Substitutions in a minibinder against an Enterocloster cell wall-binding protein

The target is a cell wall-binding protein from Enterocloster, possibly a single domain of it.

Target sequence: MKKIRVAGWMTGMGAAAAVLALSAQTAWAGSWIEEPMGWFYEKDDGETVRGWNQINGIWYYMDTETGVWQKEPAINRANAPYLMENMMAEAGLYQDEEKEMEYRVQYETKDTIEVLAGWEEKPGVFHSVNTFEINKKTKTAISSVTKEEYGVY

Starting binder, 66 residues: HQLTREEAVAVIARVVRRYNADGDKEKVVMEVEPGAVYIYFEDGDEIWLNIGERNAAVRAARKLLQ

Predicted starting complex, target first:
Amino acid sequence: MKKIRVAGWMTGMGAAAAVLALSAQTAWAGSWIEEPMGWFYEKDDGETVRGWNQINGIWYYMDTETGVWQKEPAINRANAPYLMENMMAEAGLYQDEEKEMEYRVQYETKDTIEVLAGWEEKPGVFHSVNTFEINKKTKTAISSVTKEEYGVY
Amino acid sequence: HQLTREEAVAVIARVVRRYNADGDKEKVVMEVEPGAVYIYFEDGDEIWLNIGERNAAVRAARKLLQ
Repeated sequence: MKKIRVAGWMTGMGAAAAVLALSAQTAWAGSWIEEPMGWFYEKDDGETVRGWNQINGIWYYMDTETGVWQKEPAINRANAPYLMENMMAEAGLYQDEEKEMEYRVQYETKDTIEVLAGWEEKPGVFHSVNTFEINKKTKTAISSVTKEEYGVY
Repeated sequence: HQLTREEAVAVIARVVRRYNADGDKEKVVMEVEPGAVYIYFEDGDEIWLNIGERNAAVRAARKLLQ
């Protein structure tokens, strides 16, 4: 089984890995556990994670009932921000170190999701510097700024 | 000029009314919640708009309901 995203720490992940290593070296110890049904992540306190969790700078979705890691989570408005953050980290794309980039879903239709990338300048005022159009059928996102296309997984 | 939530909802409602007045299009139904606007098509498809980003929500409604 090829686990490119799960094994991302083995590749020495770029900026995301470096940031996480600074903050997570002592507090984030846990283990990936492989079972016949799939992969789980068990924290040092013995609890397996559920839902979205950031592990060493990468977001992973665990089935809320089973805890099994979902390699290709559903492409919907709930999941899109996490998918976009992972995509940006993998591609080595823009990251303003002085401002924490936030991804907000602007709309969802049957086939598409629009995600705004930017930051909140003050309560209620979002400054968008990029827009990604996700195509659910092709599982790709296109930047409005560069017109480049990226896989969401 | 940033729109208020109420102004944005009113603009989106006008976009929906114009869309529904087009005799060549099947009508849609608009539903408003505190943080979102839903637009439902007869075939069960829906559009969800984030109304927290008011100006962007208006632009999205115009784009999607041409």

Nothing here is measured experimentally; all structures and effects on binding are computational predictions.

The first design makes E46→T/N50→T in the binder's third strand. E46 only grazes target R77 and E108 to K110, while N50 hydrogen-bonds to the backbone of target V105 and pairs its main chain with Q106. The design is predicted to come out far behind the starting binder, which remains the incumbent. No reliable pose emerges. Losing the asparagine amide may unsettle the strand pairing, though either substitution could be responsible.

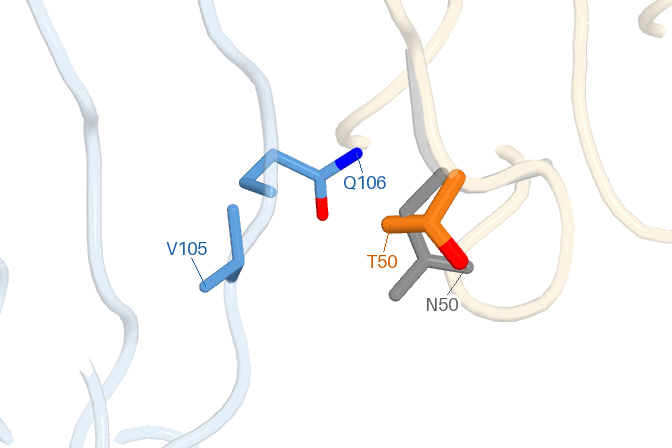
N50→T overlaid on the earlier pose beside target V105 and Q106, with the old side chain gray, the new one orange and target residues blue. Here and below, any dashes link polar atoms that lie close in one sampled model; a bond that most other predictions lack is treated as absent in the text.

Next is Y38→L/L64→I. Binder Y38, in the second strand, hydrogen-bonds to target R77, and L64, in the second helix, rests on Y107 and T109. The complex is predicted to form less readily. I64 keeps both contacts and binder D45 gains a salt bridge to K110, but L38 has no steady partner. The missing tyrosine hydroxyl is a plausible cause.

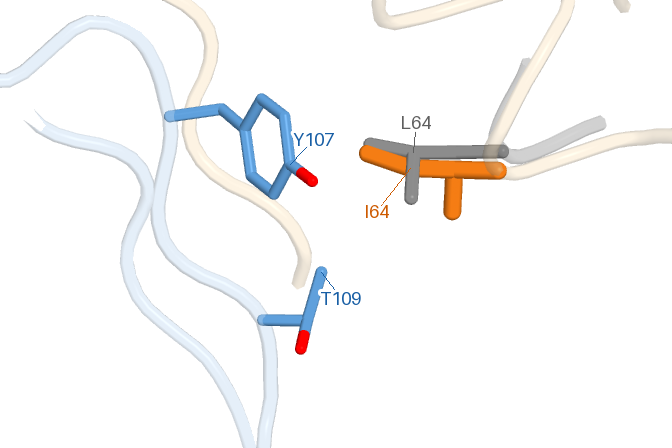
L64→I with target Y107 and T109.

W48→N replaces a third-strand tryptophan that lies against target R77, V105 and Y107 and makes a main-chain hydrogen bond with E108. The predicted consequence is greatly weakened binding, with no dependable pose. A small amide presumably cannot cover the surface that the indole ring does.

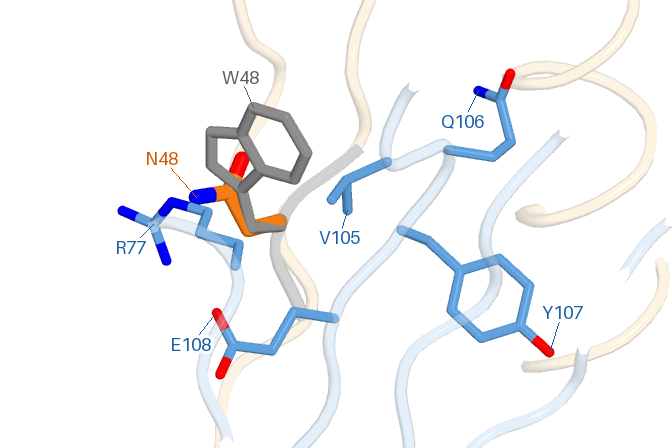
W48→N overlaid on the earlier pose, with target R77 and V105 to E108.

E46→R/E53→T removes two binder carboxylates: the lightly engaged E46, and E53, a loop residue that forms a salt bridge with target R104 and touches F126. The pair is predicted to enhance affinity and becomes the incumbent. T53 packs against and hydrogen-bonds to Q106, and binder R54 now meets G124. R46 sits near the like charge of R77, so the gain may come from the loop, but neither substitution is tested alone.

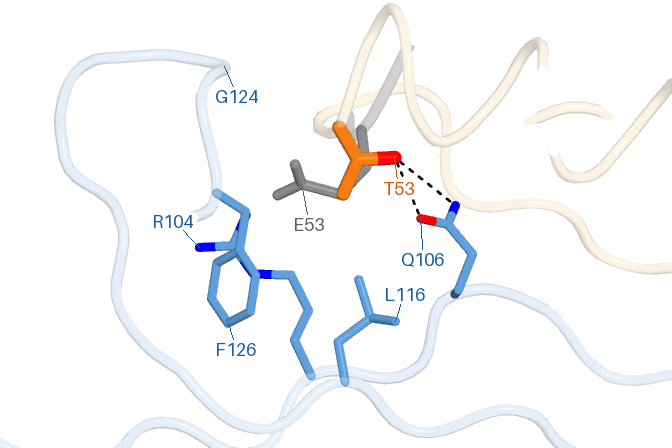
E53→T with target R104, Q106, G124 and F126.

D45→Y/L49→H alters the third strand, where binder D45 lies against target K110 and L49 only brushes Q106 and Y107. Predicted binding drops steeply, and the model finds no convincing placement. Losing an acid beside a lysine could hurt, as could a polar ring where leucine may support the binder's own fold.

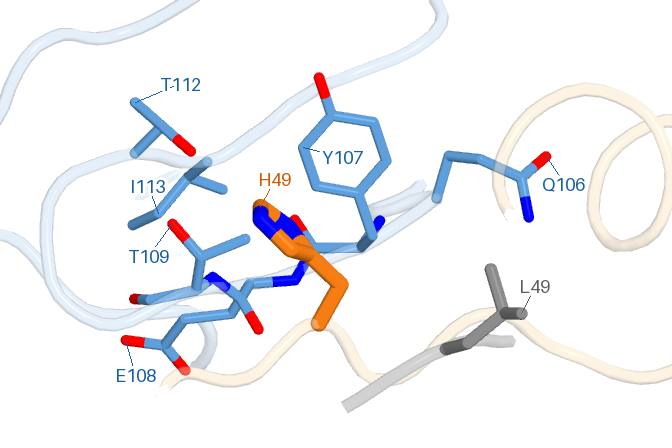
L49→H overlaid on the earlier pose, with target Q106 to T109.

D45→G removes the side chain next to target K110 and changes nothing else. This design is expected to finish behind the incumbent. Glycine makes no lasting target contact, which suggests that the aspartate contributes, although a more flexible strand could also be costly.

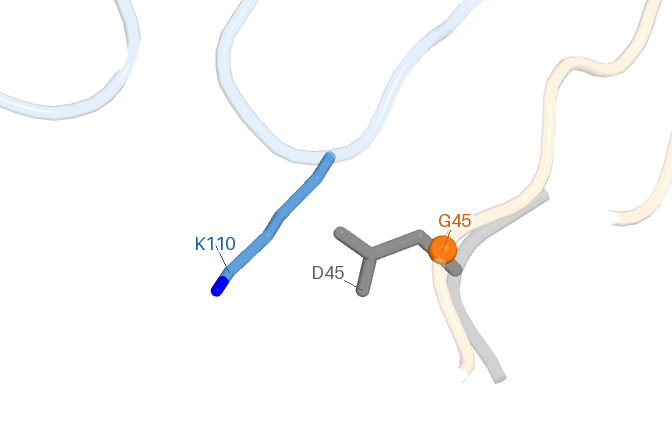
D45→G with target K110.

L49→K puts a charge in place of the binder leucine that skims target Q106 and Y107. The modelled complex forms far less readily and has no trustworthy pose. So light a contact hardly explains this. Strand side chains alternate faces, so with W48 and N50 engaging the target, position 49 probably faces the binder's core, where lysine would be poorly tolerated.

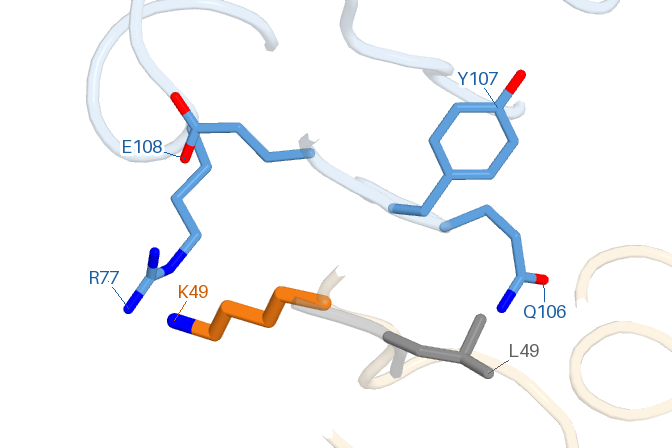
L49→K overlaid on the earlier pose, with target R77 and Q106 to E108.

R46→F/L49→I replaces the binder arginine near target R77 and the same peripheral leucine. Strengthened binding is the predicted result, and this becomes the incumbent. F46 spreads across E108, T109 and K110, while I49 stays hydrophobic and makes as little target contact as before. Relief of charge repulsion and new packing are likely contributors, though isoleucine, which suits strands, may share the credit.

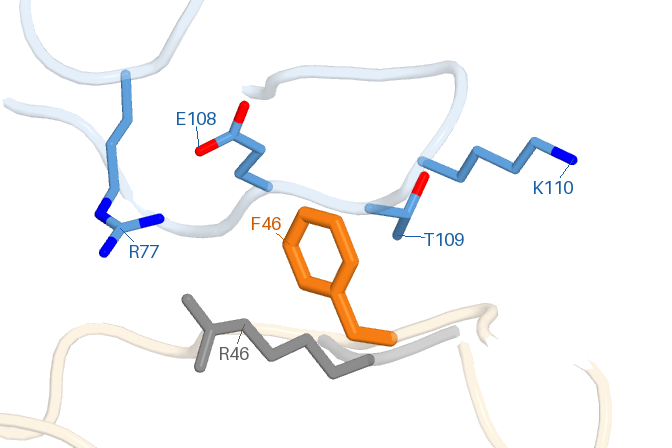
R46→F with target R77 and E108 to K110.

N50→R/A57→G changes the binder asparagine bonded to target V105 and Q106, along with a second-helix alanine that just reaches Q106. The computed effect is a large reduction in affinity. R50 retains the hydrogen bonds but brings its charge close to target R104, and binder Q2 loses a hydrogen bond to the G124 backbone. Repulsion and a helix loosened by glycine are both reasonable suspects.

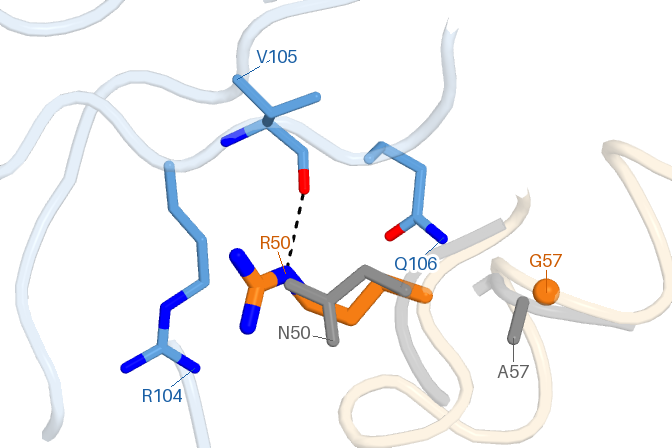
N50→R/A57→G with target R104, V105 and Q106.

W48→S/A56→H trades the binder tryptophan over target R77, V105 and Y107 for serine, and enlarges a second-helix alanine at the fringe of Q106. Predicted binding goes down. S48 keeps only the main-chain bond to E108, and F46 loses its packing. H56 reaches L116 and the F126 backbone, which may be why a pose survives here when it does not with asparagine at 48.

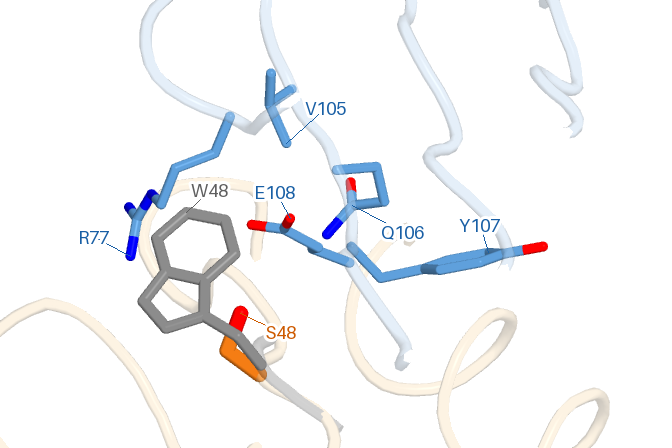
W48→S with target R77 and V105 to E108.

W48→Y offers the same patch of target R77, V105 and Y107 a smaller aromatic ring. The design is predicted to trail the incumbent. Y48 keeps those partners and also packs against E108, but binder F46 comes away from E108 to K110. Tryptophan's particular size and shape seem to matter, perhaps partly by seating the neighboring strand residues.

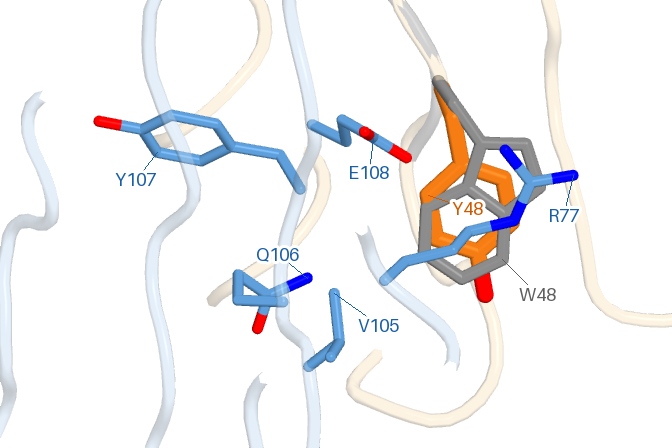
W48→Y with target R77 and V105 to E108.

R54→P sits at the start of the binder's second helix, where arginine touches target G124. The complex is predicted to form more readily, and the proline is carried forward. P54 still meets G124, T53 shifts its packing from Q106 to R104 and F126, and A56 settles against Q106. Proline fits well at the start of a helix and may steady the adjoining loop; removing a positive charge could also help.

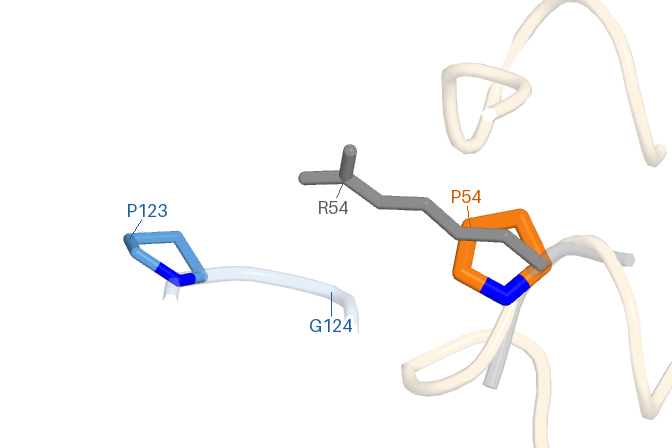
R54→P with target P123 and G124.

I49→R/L64→Y replaces the binder isoleucine that grazes target Q106 and Y107 and the leucine lying on Y107 and T109. The expected consequence is much weaker binding, without a credible pose. Arginine probably shares lysine's difficulty at 49, so little can be concluded about tyrosine at 64.

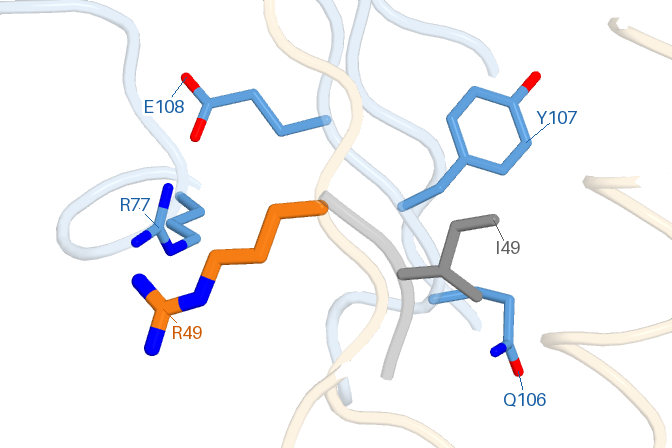
I49→R overlaid on the earlier pose, with target R77 and Q106 to E108.

F46→T/P54→K removes the binder rings that contact target E108 to K110 and G124, respectively. The pair is computed to reduce affinity. Both new side chains only skim those partners, T53 leaves R104 and F126, and A56 leaves Q106. This largely undoes the rearrangement seen with proline, though the threonine may contribute to the loss.

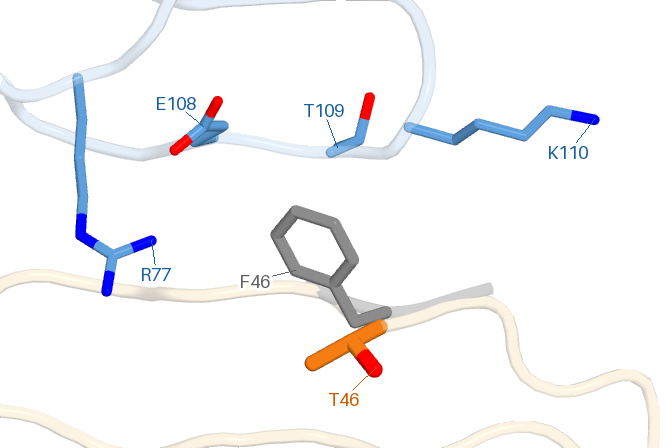
F46→T with target R77 and E108 to K110.

F46→Y/N55→P adds a hydroxyl to the binder ring on target E108 to K110 and changes a second-helix residue with no steady target contact. Predicted binding stays about flat, so the incumbent stands. Y46 touches the target only lightly and P55 remains unengaged. Binder I47 picks up T109, and T53 moves its hydrogen bond from Q106 to R104, so losses and gains may cancel.

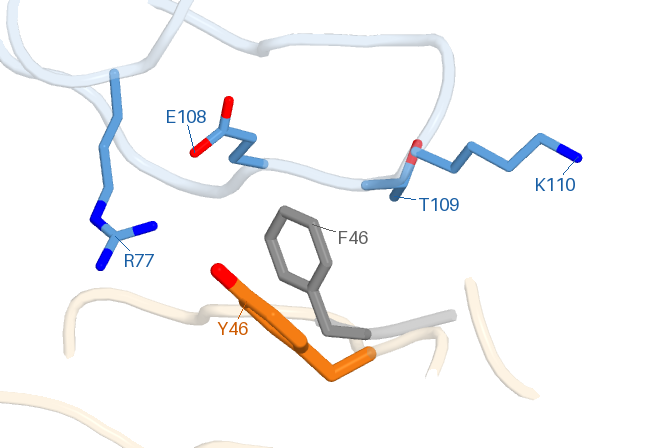
F46→Y with target R77 and E108 to K110.

F46→H/P54→V again changes the binder residues facing target E108 to K110 and G124. The design is predicted to come out roughly level with the incumbent and is not kept. Both contacts become slight, while I47 again packs against T109. Apparently neither phenylalanine nor proline is indispensable.

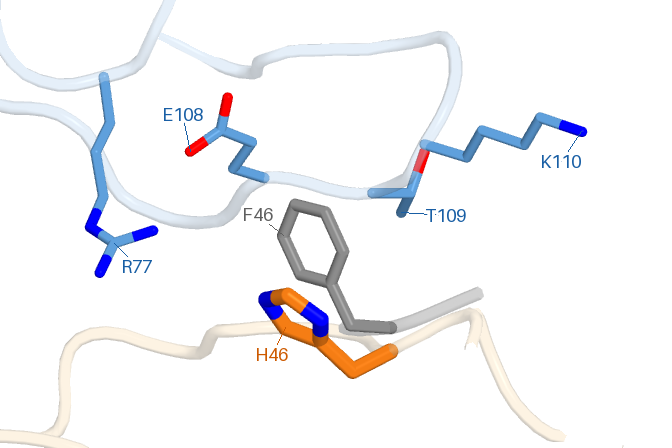
F46→H with target R77 and E108 to K110.

The best design overall is therefore E46→F/L49→I/E53→T/R54→P relative to the start. It is predicted to bind far better, with a confidently modelled interface.

Final binder: HQLTREEAVAVIARVVRRYNADGDKEKVVMEVEPGAVYIYFEDGDFIWINIGTPNAAVRAARKLLQ

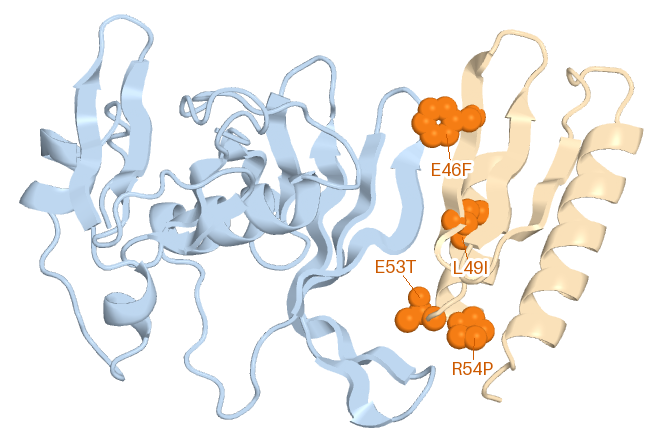
The whole final complex, with the target pale blue, the binder pale orange and side chains that differ from the start as orange spheres.

The predictions favor a binder whose third strand pairs with target Q106 and E108, with tryptophan at 48 covering R77, V105 and Y107. They support keeping aspartate at 45 beside K110 and, less directly, asparagine at 50 and tyrosine at 38, whose replacements come only in pairs. Position 49 appears to need an aliphatic side chain despite its scant target contact. Phenylalanine suits 46, with tyrosine or histidine tolerated in the pairs tried.

In the favored model, binder T53 meets target R104, Q106 and F126, while proline at 54 rests on G124, where valine also seems acceptable. Binder A60, K63 and L64 surround Y107, with K63 forming a salt bridge to E133, and Q2 holds the G124 backbone. The predictions argue most clearly against shrinking W48, stripping D45 or putting a positive charge at 49, and more tentatively against basic residues at 46, 50 and 54.